# Designing a minibinder around a tyrosine on a YCII-related domain

A tyrosine sits in the middle of this site, on a strand whose backbone is open to hydrogen bonding, with glutamates nearby. The target is a YCII-related domain-containing protein from Propionimicrobium, and the starting binder was a helical miniprotein of 80 residues.

Target sequence: MKYYAVEYTYRSDADVAATRPAHRKYLASLRDQGKLLGGGPLIDAAASALIIFKASDEKDCEEMIGKDPMQTEGVMEYYSITEWNPVTRDFDVES

Starting binder: MTDEEIAREAAKLIIEYLKRKGHYEEFKERMLAVDYSRALGTSKFKKALIELGLLDEFKAGGPPFARILAEELHKAIEAE

The predicted pose of the binder on its target:
């Protein structure tokens, strides 16, 4: 299994907030399956998110992105997939 | 140069690069699909931007430039 850092970049004209509840439900389901290490919006000038997937390869990661409401509801301008080596990780995130 | 002129030149370089690397047919299929994000999201597209020295400009342009670039890529593919 590998880890992929995926950055979503949302369309500037999209209503991201309308899709966010379904998106968060999808991410929670992935976490329950052991396929998500973390996810959330990036704090900057552009509407974006970072999501860390656990997947067998890039194709498997792409399939999970393809099922995300952010993708299926057309909110995404593009995404970027980068394989990530988690040399150190320690998330203090409440579920 | 306008964003369209910049994107038009970048699209030519990206297509030429992907053809040399044997990745163009898959990229073309994804660019012509309903949602081009699957074309722009791959590691192969990112590699192309890095190797062509275009990654910083692409990121700096944000979503509006990404859309313009996708439009120019689509036009270049259709023109073949």
């Amino acid at each position: 299994m590998k880890y992929y850092a995926v950055e979503y970049t949302y369309r500037s004209d999209a209503d991201v907030a309308a899709t966010r509840p379904a998106h968060r439900k999808y991410l929670a389901s992935l976490r329950d399956q052991g396929k998500l290490l973390g996810g959330g919006p990036l704090i900057d000038a552009a509407a974006s998110a970072l999501i860390i997937f656990k997947a067998s390869d890039e194709k498997d990661c792409e399939e999970m992105i393809g099922k995300d409401p952010m993708q299926t509801e057309g909110v995404m301008e593009y995404y970027s997939i980068t394989e990530w080596n988690p040399v150190t990780r320690d998330f203090d995130v409440e579920s | 140069m306008t964003d369209e002129e910049i994107a038009r030149e970048a699209a030519k370089l990206i297509i030429e690069y992907l053809k040399r690397k044997g990745h163009y047919e898959e990229f073309k299929e994804r660019m012509l699909a309903v949602d081009y994000s699957r074309a722009l999201g791959t590691s192969k597209f990112k590699k192309a931007l890095i190797e062509l020295g275009l990654l910083d400009e692409f990121k700096a342009g944000g979503p509006p430039f990404a859309r313009i670039l996708a439009e120019e890529l689509h036009k270049a593919i259709e023109a073949e």

Every structure and effect on binding here came from computation, not experiment. Each variant was made from the running best and compared with it.

## 1. G62L

G62L was a probable impairment to binding. The binder's G62 sat in the loop before helix 6 with no steady target contact, yet leucine there left the complex without a reliable pose. Contacts did not explain this, though the loop may need glycine's flexibility.

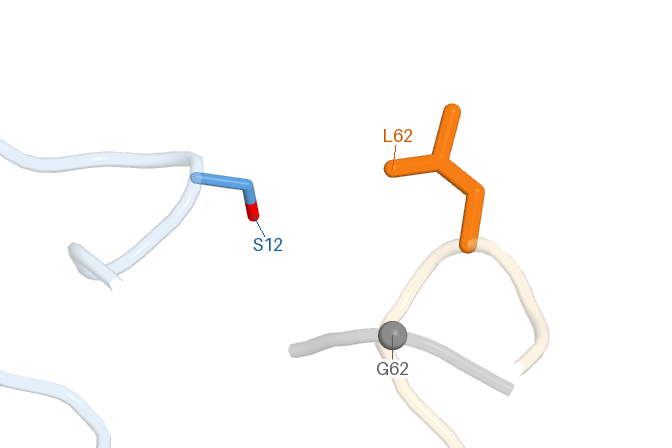
G62L near the target's S12, laid onto the earlier pose, with the old side chain gray, the new one orange and target residues blue. Here and below, any dashes link polar atoms that lie close in one sampled model; some don't hold up in repeat predictions, and the text doesn't count them.

## 2. L40A, S43G and F58A

With L40A, S43G and F58A, predicted binding fell sharply. The binder's L40 (helix 3) and F58 (helix 5) had packed against the target's Y78, while S43 (helix 4) hydrogen-bonded to the target's E58. The variant could not be placed confidently. Lost hydrophobic packing and a lost hydroxyl were both plausible causes.

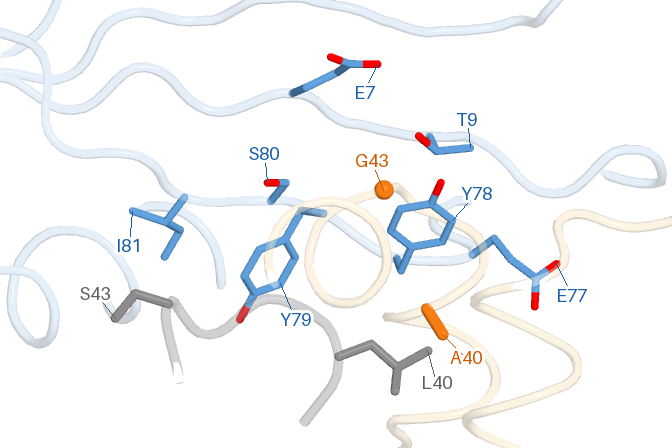
L40A and S43G, laid onto the earlier pose, with target residues including Y78 and I81.

## 3. S37L

The S37L variant looked like a worse binder than the running best in the prediction. In binder helix 3, S37 had hydrogen-bonded to the target's Q71 and rested against Y79. Leucine is bulkier and has no hydroxyl, and either difference might explain why no dependable pose emerged.

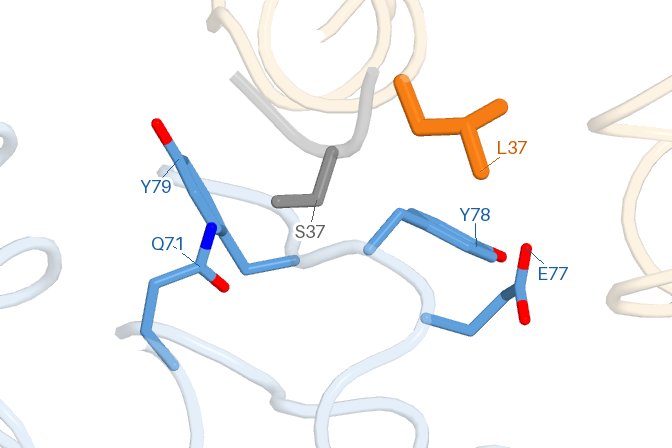
S37L with the target's Q71, E77, Y78 and Y79.

## 4. S43E, F58L and R67I

Together, S43E, F58L and R67I were a probable large setback, with no clear pose. S43E put an acid where serine had bonded to the target's E58, and F58L removed a ring from against Y78. In binder helix 6, R67I gave up a salt bridge to the target's E77, though it also removed a positive charge near R11. The effects could not be separated.

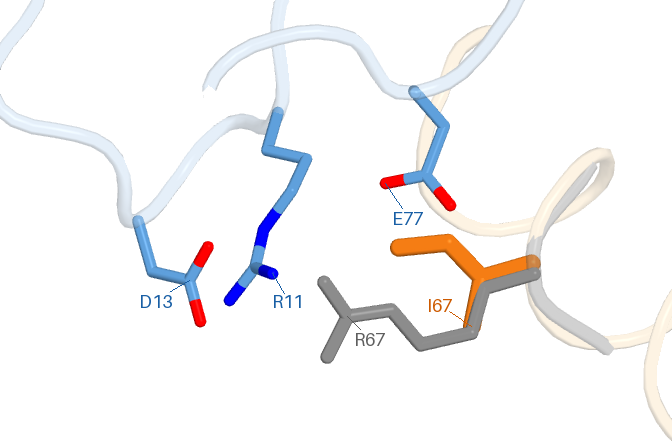
R67I, laid onto the earlier pose, with the target's R11, D13 and E77.

## 5. P63H

P63H sent computed binding far down. This proline in binder helix 6 had nestled against the target's T9 and E77, and the histidine version found no convincing placement. Proline's compact, rigid ring may both fit that surface and set the start of the helix.

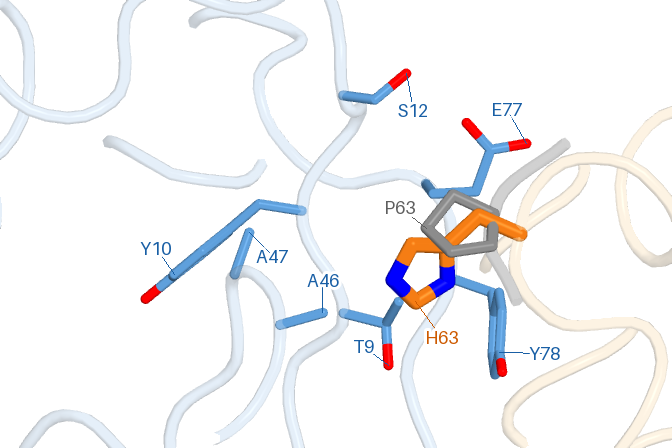
P63H with target residues including T9, S12 and E77.

## 6. F58Y, P63G and E80Q

The variant with F58Y, P63G and E80Q looked like a much worse binder in the model, and its pose was uncertain. F58Y added a hydroxyl to the ring that had met the target's Y78, while P63G removed the ring against T9 and E77. E80, at the binder's end, had no steady contact, making the other mutations likelier suspects.

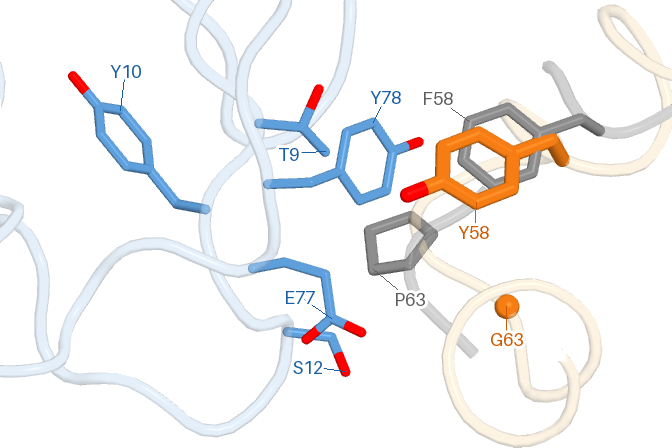
P63G and F58Y with target residues including T9, E77 and Y78.

## 7. R30Y

R30Y was a probable wash. In binder helix 2, R30 had formed a salt bridge with the target's E62. Tyrosine hydrogen-bonded to the same glutamate and packed against it, apparently a fair exchange for the charge. The running best kept arginine.

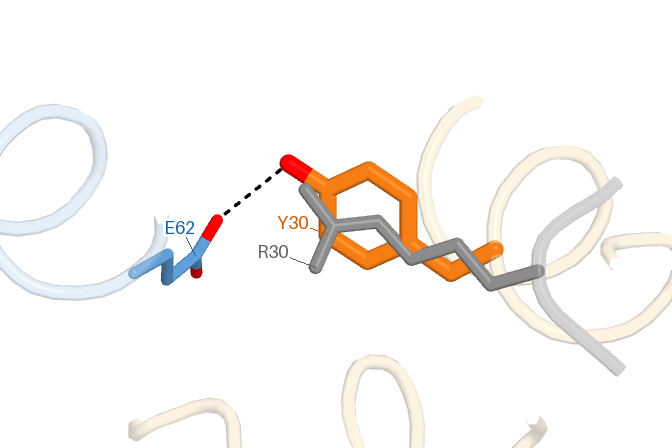
R30Y with the target's E62.

## 8. R30G, K46H and F58L

Expected binding dropped steeply with R30G, K46H and F58L, and no trustworthy pose remained. Unlike tyrosine, glycine at binder position 30 had nothing to offer the target's E62. K46, in binder helix 4, had hydrogen-bonded to the target's T82, which the shorter histidine might not reach. F58L again reduced the side chain facing Y78, leaving the blame unresolved.

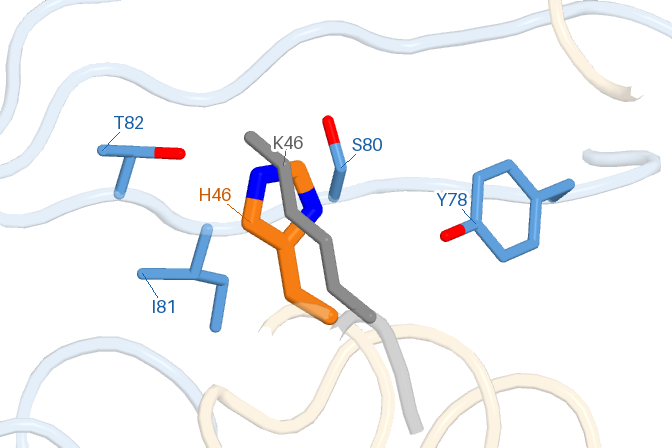
K46H with the target's Y78, S80, I81 and T82.

## 9. Y36I, S43L and K46E

The Y36I, S43L and K46E variant looked far weaker than the running best in the prediction. The original binder side chains had donated hydrogen bonds to the target's E77, E58 and T82, respectively. The replacements were poorly suited to that job, which may be why the binding arrangement became unclear.

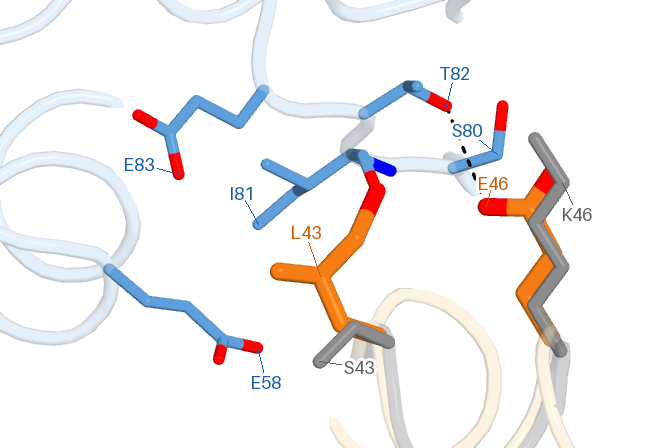
S43L and K46E with target residues including E58, T82 and E83.

## 10. K46Y

K46Y alone was a probable severe impairment. The binder's lysine had bonded to the target's T82, and although tyrosine can also donate a hydrogen bond, it gave no reliable pose. This spot may need lysine's slender reach or its charge, an inference that also fitted the variants carrying histidine and glutamate.

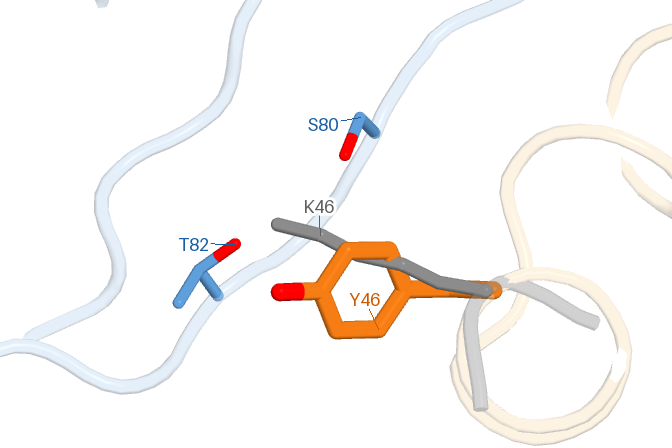
K46Y, laid onto the earlier pose, with the target's S80 and T82.

## 11. L40I, S43V and F58L

After L40I, S43V and F58L, modelled binding went down a long way, and the binder could not be confidently positioned. L40I and F58L stayed hydrophobic but reshaped the surface that had met the target's Y78. S43V removed the hydroxyl facing the target's E58. Shape may matter as much as greasiness here, but no mutation was isolated.

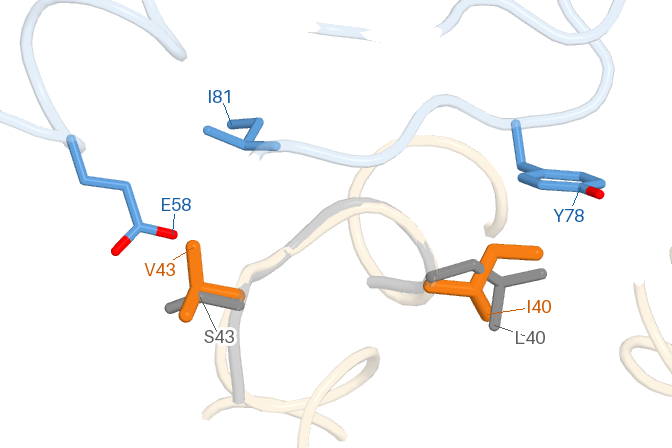
S43V and L40I with the target's E58, Y78 and I81.

## 12. Y36N

The Y36N variant looked like a poorer binder than the running best, as computed. From binder helix 3, Y36 had hydrogen-bonded to the target's E77. Asparagine, probably too short, made no steady contact, and the neighbouring S37 stopped packing against the target's Y79. Losing the ring's bulk may also have mattered.

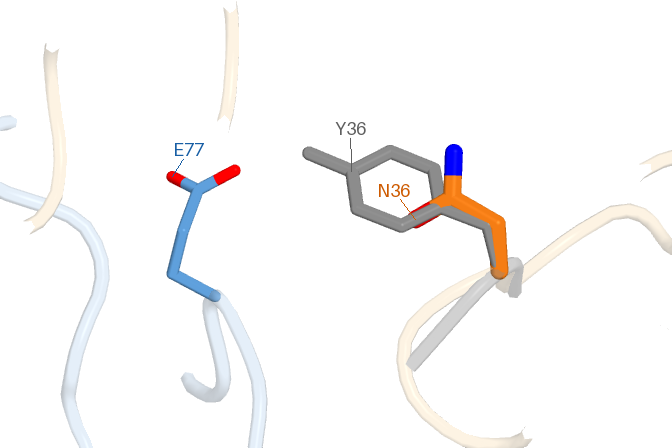
Y36N with the target's E77.

## 13. G41M

G41M was a probable major impairment. In binder helix 3, G41 had made a backbone-to-backbone hydrogen bond with the target's I81. So close an approach likely left little room for a side chain, and methionine yielded no credible pose.

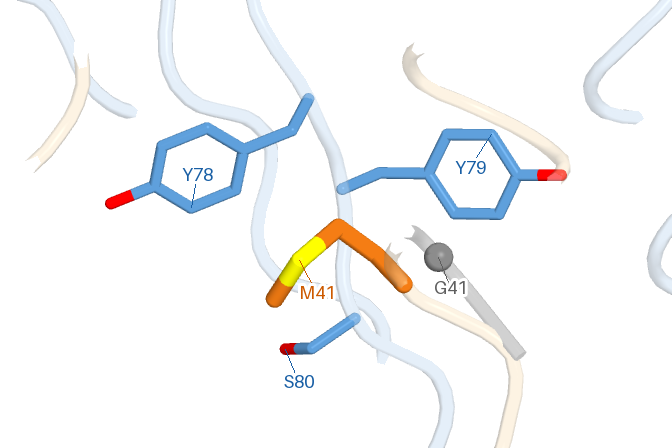
G41M with the target's Y78, Y79 and S80.

## 14. R30A, S37A and K46G

R30A, S37A and K46G lowered predicted binding greatly. They stripped away the binder groups that had engaged the target's E62, Q71 and T82, and the pose became doubtful. Small side chains cannot supply those polar links, though the share of each loss was unknown.

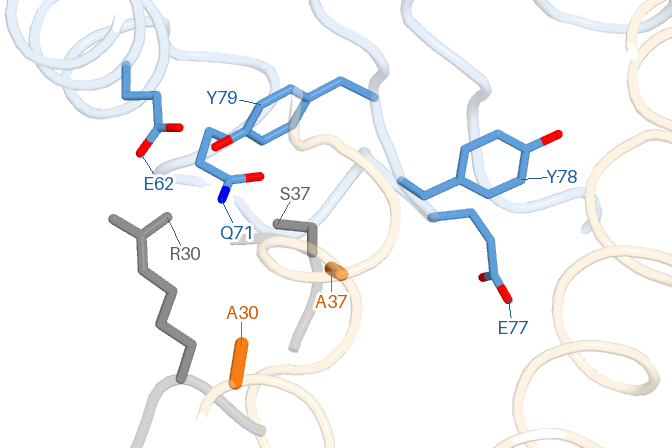
S37A and R30A with target residues including E62, Q71 and Y79.

## 15. R30L, P63Y and R67D

The R30L, P63Y and R67D variant looked much worse than the running best in the model, with no settled pose. R30L removed the binder's polar partner for the target's E62, and P63Y put a large ring where proline had met T9 and E77. R67D turned attraction to E77 into likely repulsion. Any of these could have contributed.

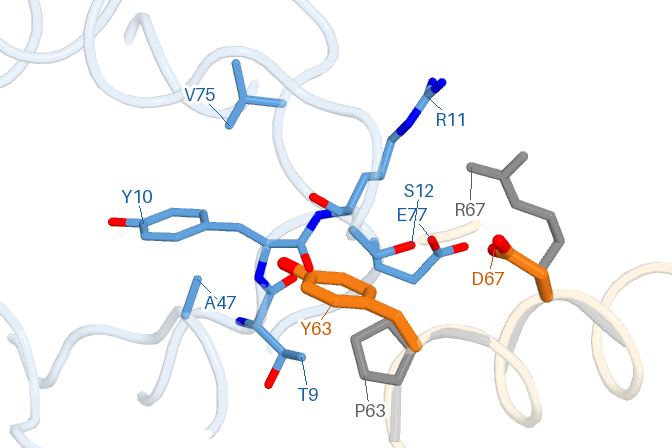
P63Y and R67D, laid onto the earlier pose, with target residues including T9, R11 and E77.

## 16. H23D

H23D was a probable improvement and became the running best. Neither histidine nor aspartate at this position in binder helix 2 touched the target steadily, and S37 lost its packing against the target's Y79. Contacts did not account for the gain. An effect on the binder's own helix or charge was possible.

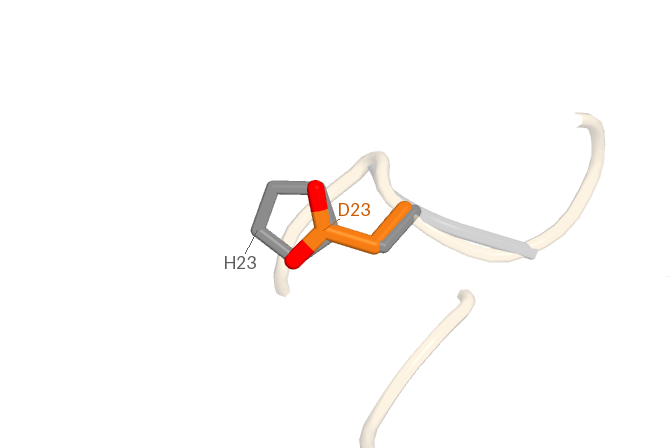
H23D, with no target residue close enough to be drawn.

## 17. L13K, V34G and P64D

Adding L13K, V34G and P64D on top of H23D raised predicted binding substantially, and all were kept. Binder positions 13 (helix 1) and 34 (a loop) had no steady target contact before or after. In helix 6, P64 had only grazed the target's S12, whereas aspartate hydrogen-bonded to it, a natural pairing of carboxylate and serine.

Elsewhere, the binder's E26 gained a salt bridge with the target's K59, though R30 also came near that like charge, and S37 packed against Y79 again. The binder's Y36 lost its bond to E77, and R67 its salt bridge to the target's D13. The interface seemed to have shifted, so no single mutation could take the credit.

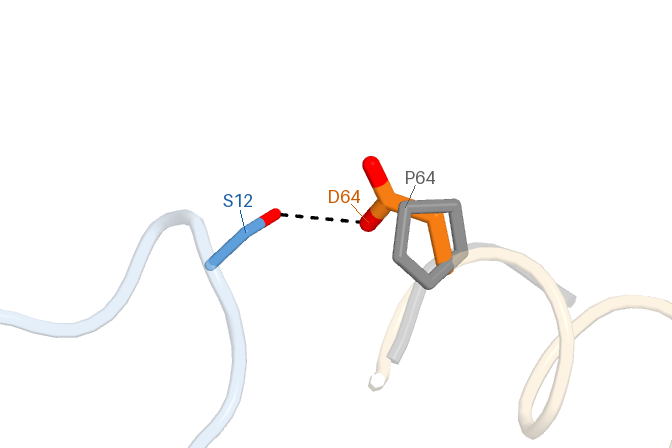
P64D with the target's S12.

## The overall best design

The best design carried L13K, H23D, V34G and P64D. It had a confidently modelled interface and was predicted to bind far better than the start.

Final binder: MTDEEIAREAAKKIIEYLKRKGDYEEFKERMLAGDYSRALGTSKFKKALIELGLLDEFKAGGPDFARILAEELHKAIEAE

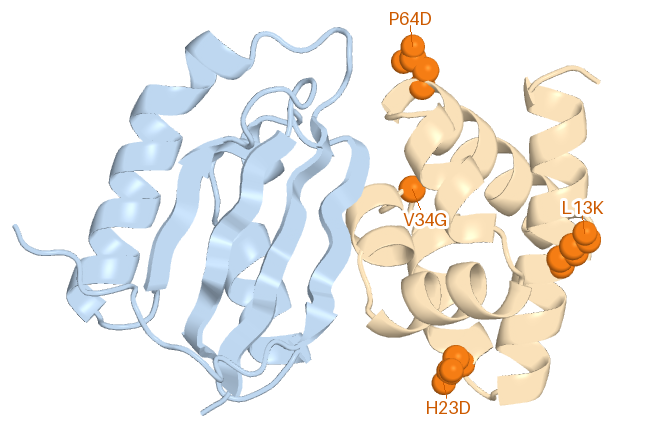
The whole final complex, with the target pale blue, the binder pale orange and side chains that differ from the start as orange spheres.

## What this target wants

The predictions favored a hydrophobic cradle for the target's Y78, made from the binder's L40, F58 and A66, with S37 and R38 against the neighbouring Y79. They also favored glycine at binder position 41, bonding to the backbone of I81, and proline at 63, against T9 and E77. The case for L40 and F58 was less direct, since they only changed alongside other residues, and A66 and R38 were never varied.

Around that core, the preferred designs had well-matched polar partners: the binder's S37 for the target's Q71, S43 for E58, K46 for T82 and R67 for E77. Binder position 30 accepted arginine or tyrosine opposite E62. The best design added acids, with D64 meeting the target's S12 and the existing E26 meeting K59. It also carried K13, D23 and G34, which made no steady contact.

The predictions argued against bulky replacements at binder positions 37, 41, 62 and 63, against tyrosine at 46, and against shortening Y36 to asparagine, even though its hydrogen bond proved dispensable. They also disfavored altering several established contacts at once.